# Designing a minibinder against a DUF1476 protein

The target is a DUF1476 domain-containing protein from Rhodospirillales.

Target sequence: MSNSFNDREKAFESKFSHDQETDFKINARRNKLLGLWAAGKLGLSDDEADAYAQEVVKADFEEVGHDDVVRKVLADFTEKGIDISKHLIETELLKLTAVAREQVVSKE

Starting binder: SRRRRRRRRIRKRIFKILVKFFYRVRRIRRRLRRRVARAERGGSGDGEEVRRDRRIIRILRRIMEVLLFFILALLDVEEREAREDQ

Predicted complex (target, then binder):
């Protein structure tokens, strides 16, 4: 009884820790892909695009969800006069979430 | 080489520890933000304890930023090594 309960608890904590690593990698990959997509719309060079994508990755880790990332990209588009809506950015983010999950999970 | 494999194992362990700590700090910060939000809705947002909680929330964000810097650096090394193994 007690050994079975302890084994269940250890298995849950191990799975939870592994899920955190995978979740971190998926979120980072997703945000990098979004940053590269946005950099293309902004007309950035390859080196500038990589730097921009890193800034997008850094923007997302304050809260659960993606609001900070969408807000950053929208603000950057608005500053450059690019007419791409918040909804379009959110739609692209959802698409890239699935892409990022496949890229991270298939490599694990 | 044996030295390279040992460094890789240590790096992966550090990555796990940093990610775990990052999410723990984020959870604590979320709890404090919810507590402050409740106090603000209840009209006690000017209290000394709420001001202290806001300061702690800012400190925890800085801790998260430092952790993120090291976690992303370790992820860069891992991705570089994966390319070399091709």
């Amino acid at each position: 009884m007690s050994n079975s309960f302890n084994d269940r608890e250890k298995a849950f904590e191990s799975k939870f820790s592994h899920d955190q690593e995978t979740d971190f990698k998926i979120n980072a990959r997703r945000n990098k892909l979004l940053g590269l997509w946005a950099a293309g719309k902004l007309g950035l060079s390859d080196d500038e695009a990589d730097a921009y994508a890193q800034e997008v990755v850094k923007a997302d880790f304050e809260e659960v969800g993606h609001d900070d990332v969408v807000r950053k990209v929208l603000a950057d588009f608005t500053e450059k006069g690019i007419d791409i809506s918040k909804h379009l950015i959110e739609t692209e983010l959802l698409k890239l979430t699935a892409v990022a999950r496949e890229q991270v999970v298939s490599k694990e | 080489s044996r030295r390279r494999r040992r460094r890789r194992r240590i790096r992966k362990r550090i990555f796990k520890i940093l990610v775990k700590f990052f999410y723990r700090v984020r959870r604590i910060r979320r709890r404090l933000r919810r507590r402050v939000a409740r106090a603000e809705r209840g009209g006690s947002g000017d209290g000394e304890e709420v001001r202290r909680d806001r300061r702690i929330i800012r400190i925890l964000r800085r801790i998260m930023e430092v952790l993120l810097f090291f976690i992303l650096a370790l992820l860069d090394v891992e991705e570089r090594e994966a390319r070399e193994d091709q």

All structures and binding outcomes here come from computation, with nothing measured in the laboratory.

## F15W + L75D

In the starting design, the first running best, binder F15 on helix 1 lies against target E21 and K25. Binder L75 on helix 2 also meets K25. Predicted binding is sharply reduced. W15 additionally reaches target F24, but D75 has no steady partner, and binder E78 loses its salt bridge to target K25. Aspartate may be a poor substitute for leucine against lysine's hydrocarbon stem, though neither swap is tested alone.

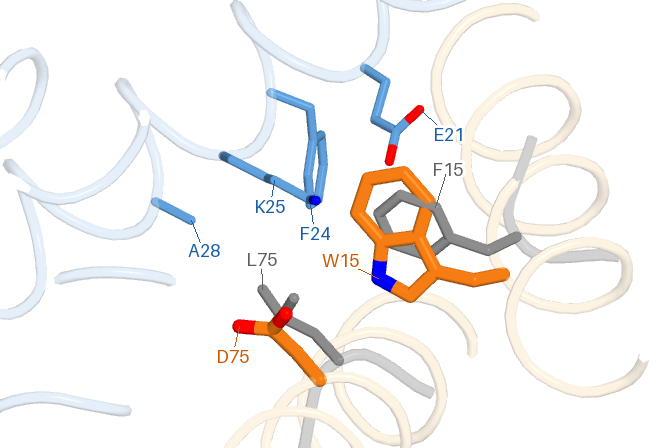
F15W + L75D beside target E21, F24, K25 and A28, with old side chains gray, new ones orange and target residues blue. Only one of the repeated predictions is pictured each time, with dashes for its possible hydrogen bonds; the discussion ignores those that don't recur across predictions.

## Y23R + R61N

Binder Y23 on helix 1 contacts target Q20 and hydrogen-bonds to D23 and the backbone of F24, against which it also rests. Binder R61 on helix 2 forms a salt bridge with target E62. The variant underperforms in silico. R23 keeps only target Q20, and N61 makes no lasting contact. Losing tyrosine's combination of ring and hydroxyl is a plausible cost.

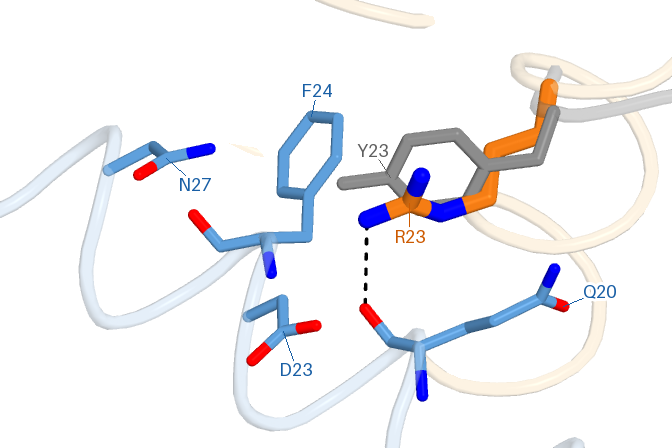
Y23R with target Q20, D23, F24 and N27.

## K16M + R26Y

Both swaps fall on helix 1, where binder K16 touches target E21 and binder R26 grazes target F61, E63 and V64. This variant is expected to be a weaker binder. The new side chains have much the same contacts, although binder L72 loses target V57. Removing positive charge near an acidic surface may matter, but the contacts offer no clear explanation.

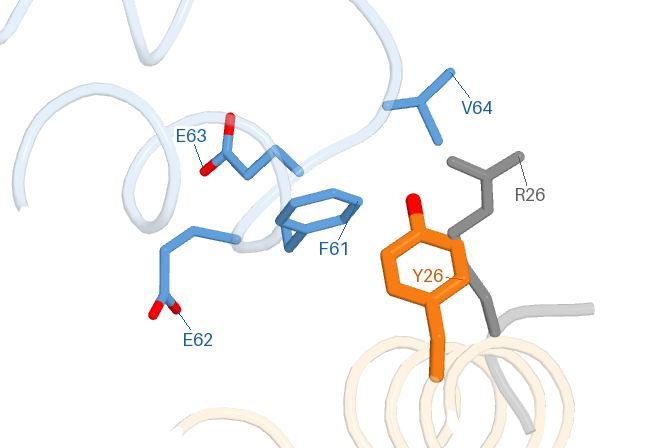
R26Y near target F61, E62, E63 and V64.

## R26N + R61Y

These swaps replace binder R26, at the fringe of the target's E63–V64 loop, and binder R61, the partner of target E62. Predicted binding is essentially unchanged. N26 has no steady contact, while Y61 hydrogen-bonds to target E62 and leans against E62 and E63. Neither arginine appears indispensable here.

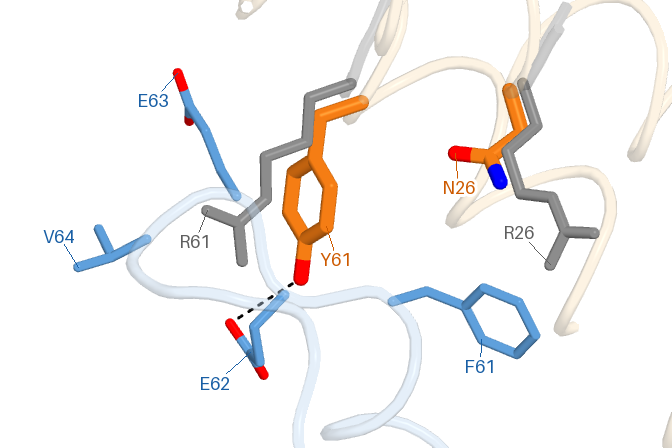
R26N + R61Y with target F61, E62, E63 and V64.

## R61A + E78A

Alanines replace two salt-bridging residues on helix 2: binder R61, paired with target E62, and binder E78, paired with target K25. The variant ties with the running best by the score. Neither alanine holds a target contact. These bridges probably contribute little, as is common when water competes for charged groups.

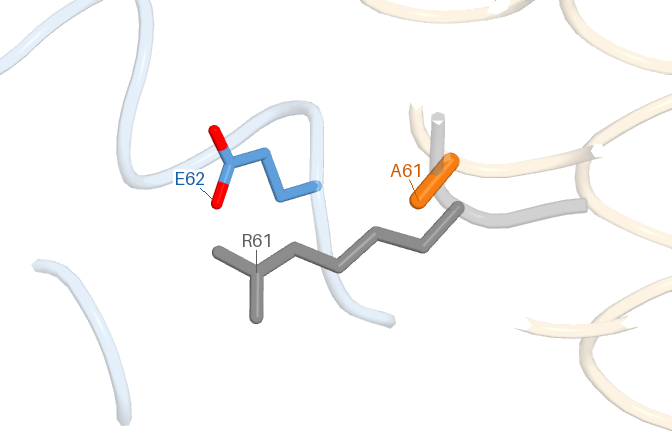
R61A beside target E62.

## F22M + I71W

Binder F22 on helix 1 rests against target F61, and binder I71 on helix 2 against target F24. The variant is far inferior by the score. The model cannot place the binder reliably, so no new contacts can be read. Tryptophan may be too bulky at position 71, but this pair alone cannot assign the cause.

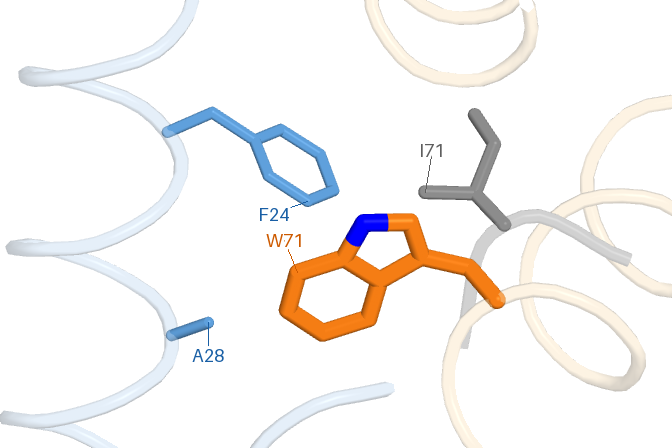
I71W near target F24 and A28.

## R61M

Methionine alone replaces binder R61, which both lies along target E62 and pairs with its charge. In silico, performance stays about level. M61 keeps the side-chain contact without the salt bridge, further evidence that this charge pair is dispensable.

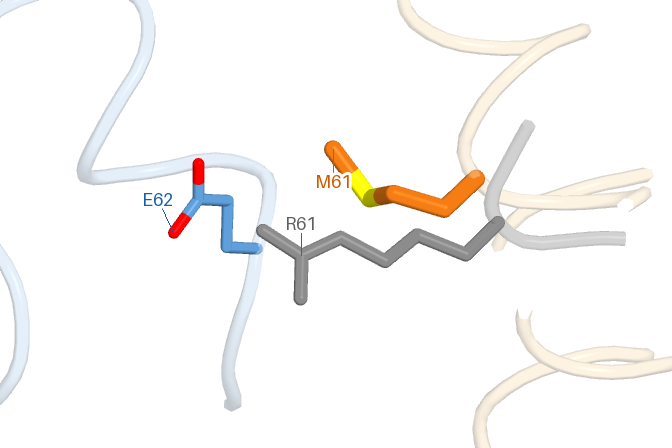
R61M beside target E62.

## E78R

This swap reverses the charge of binder E78, the salt-bridge partner of target K25. Predicted binding is reduced. R78 puts a positive charge close to that lysine. Since alanine was tolerated here alongside R61A, repulsion is a likelier cause than the missing bridge.

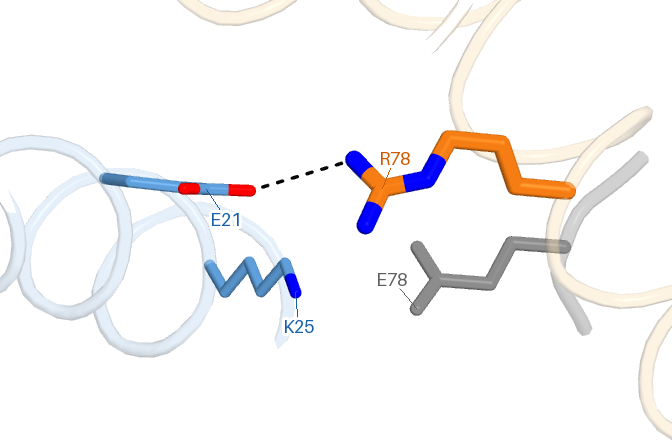
E78R near target E21 and K25.

## R29A + R61K

Binder R29 on helix 1 only brushes target E62 and E63, while binder R61 bridges to E62. The variant outperforms the running best in silico, and both swaps are carried forward. Binder A29, K61 and R33 now gather against target V64, with R33 giving up its bridge to E63. Binder R26 gains a hydrogen bond to the backbone of target F61, and binder L68 reaches target E62. Shorter side chains may let the loop settle closer, though the credit belongs to the pair.

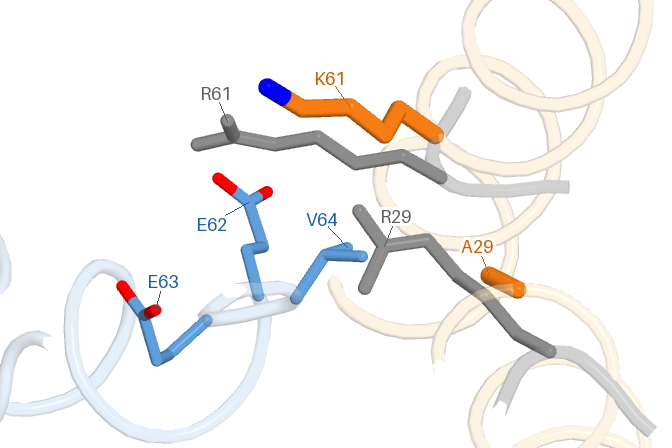
R29A + R61K with target E62, E63 and V64.

## R30Y + L75F

In the new running best, binder R30 on helix 1 touches target V64 and hydrogen-bonds to the backbone of E63. Binder L75 meets target K25. A weaker binder is expected from these swaps. F75 reaches target A28 as well as K25, but Y30 has no stable contact. The binder shifts, and its A29, R33 and K61 all leave target V64, which probably outweighs the added contacts.

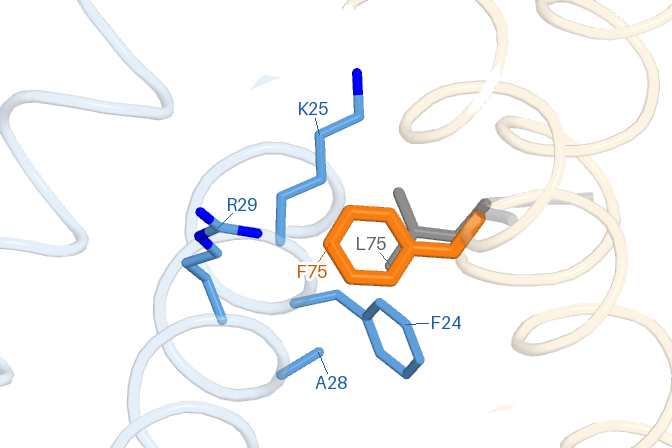
L75F with target F24, K25, A28 and R29.

## F15K + F22I

Two phenylalanines on helix 1 change: binder F15, against target E21 and K25, and binder F22, against target F61. By the score, the result is inferior. K15 forms a salt bridge with target E21 but sits near the like-charged K25. I22 retains target F61, while binder A29 and R30 lose target V64. Repulsion and looser packing could both contribute.

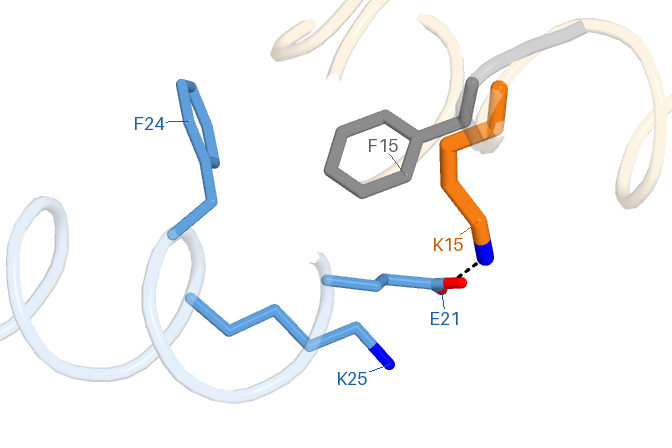
F15K among target E21, F24 and K25.

## Y23V

Valine replaces binder Y23, which contacts target Q20 and F24 and hydrogen-bonds to D23. The variant underperforms in silico. V23 reaches only target Q20, the binder moves, and its A29 and R33 separate from target V64. Arginine also lost target D23 and F24 from this position, suggesting that tyrosine helps set the binder's orientation.

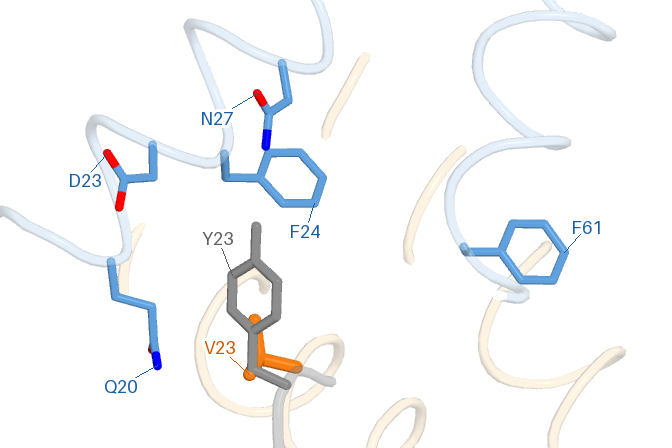
Y23V with target Q20, D23, F24, N27 and F61.

## F22M

Binder F22, the neighbor of target F61, now becomes methionine on its own. Predicted binding is about the same. M22 touches both target F24 and F61, perhaps offsetting the loss of target V64 by binder A29 and R30. This tolerance points to I71W as the main problem in the earlier pair, although the background has since changed.

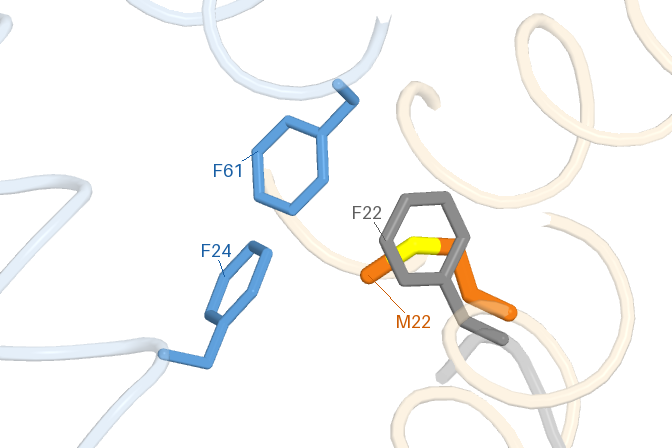
F22M beside target F24 and F61.

## E65R

Binder E65 on helix 2 lies against target E62, placing like charges together. With arginine there, predicted binding is improved, and this variant becomes the running best. R65 still touches target E62, and binder M64 gains contact with target E62 and V64. No salt bridge appears at position 65, so relief of repulsion is the likely benefit.

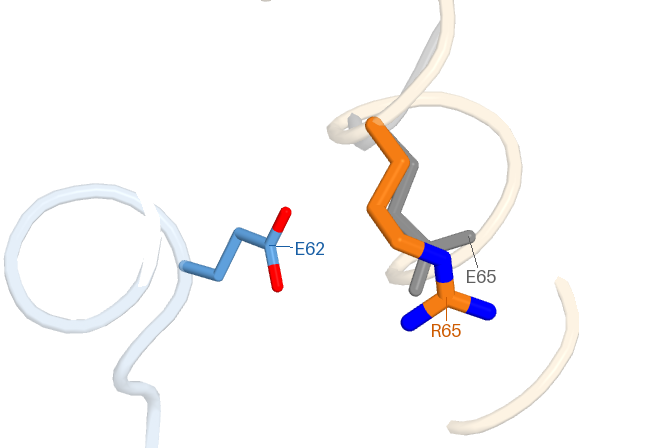
E65R beside target E62.

## K16R

Binder K16, which touches target E21, is exchanged for arginine. The variant is neither superior nor inferior by the score. R16 keeps target E21 and adds S17, but the extra reach seems to be worth little.

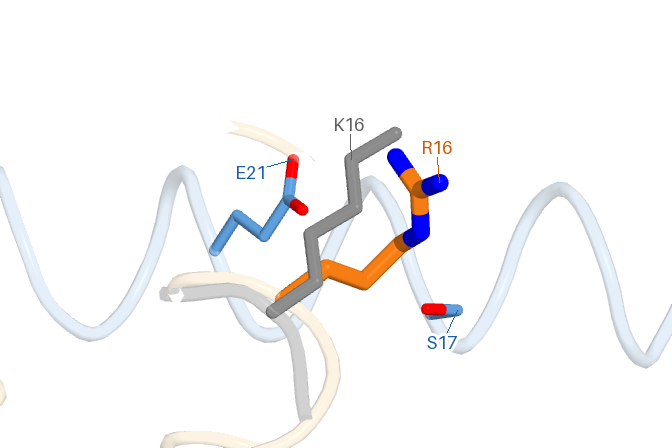
K16R with target S17 and E21.

## K20R + R26K

On helix 1, binder K20 skims target Q20, and binder R26 hydrogen-bonds to the backbone of target F61. Expected binding strength holds roughly steady. R20 forms a salt bridge with target E21 and K26 preserves the backbone bond, but binder R30 loses its bond to the target E63 backbone. Gain and loss may cancel.

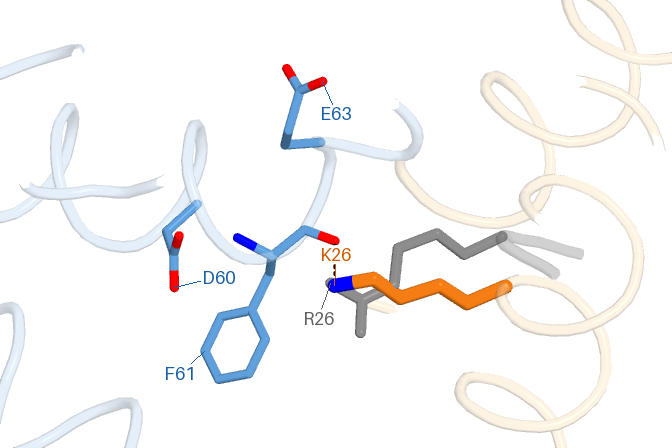
R26K near target D60, F61 and E63.

## L72I

Binder L72 on helix 2 nestles against target F24 and V57, and the swap substitutes its isomer. Predicted binding is reduced. I72 loses both partners and only grazes target K58, while binder M64 loses target V64. Isoleucine branches closer to the backbone, so its shape probably fits this site less well despite similar hydrophobicity.

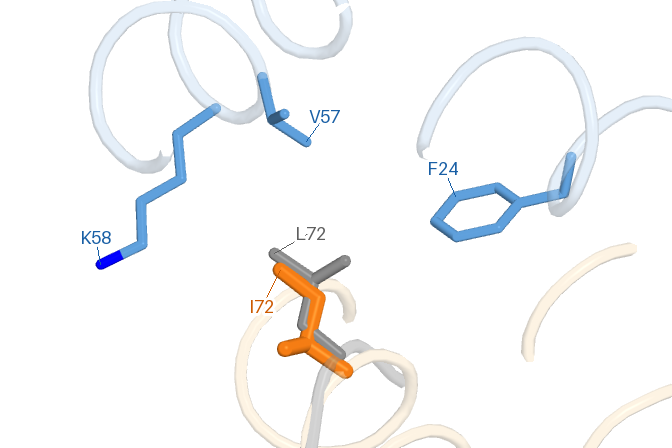
L72I with target F24, V57 and K58.

## K61R + R65S

Binder K61 lies against target V64, and binder R65 against target E62. The variant matches the running best in silico without displacing it. R61 retains target V64 and hydrogen-bonds to the backbone of E62, while S65 hydrogen-bonds to E62. This suggests that removing the acid at position 65 mattered more than adding a base, and that lysine is not essential at 61.

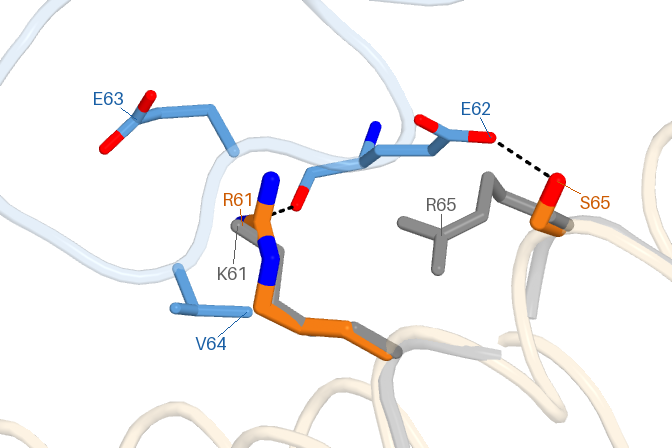
K61R + R65S with target E62, E63 and V64.

## The resulting design

The best design overall carries R29A + R61K + E65R. It is expected to be a much stronger binder than the start, and its interface is modelled with confidence.

Final sequence: SRRRRRRRRIRKRIFKILVKFFYRVRRIARRLRRRVARAERGGSGDGEEVRRDRRIIRILKRIMRVLLFFILALLDVEEREAREDQ

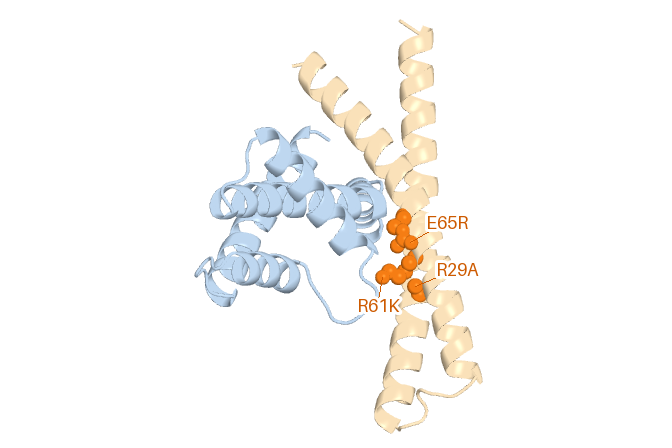
The whole final complex, with the target pale blue, the binder pale orange and the side chains that differ from the start as orange spheres.

## What this target wants from a binder

The predictions favor a well-fitted hydrophobic surface against target F24, V57 and F61, supplied by binder F15, V19, F22, L68, I71 and L72. Shape matters: leucine is preferred to isoleucine at 72, and position 71 appears not to accept tryptophan, whereas 22 takes phenylalanine or methionine. Tyrosine is favored at binder position 23, where it meets target Q20 and F24 and hydrogen-bonds to D23.

Around target E62 to V64, the predictions favor close packing and backbone hydrogen bonds. Binder A29, R30, R33, K61 and M64 surround target V64, while binder R26 and R30 bond to the target backbone. Binder position 61 tolerates varied side chains, and 65 is best kept free of negative charge.

Near target K25, the favored design retains binder F15 and L75, although these were only ever changed in pairs. The salt bridges from binder positions 61 and 78 seem optional, but like-charge neighbors are predicted to be costly. Avoid a base at binder position 78 facing target K25, an acid at 65 facing target E62, and swaps that add one contact while displacing the rest of the interface.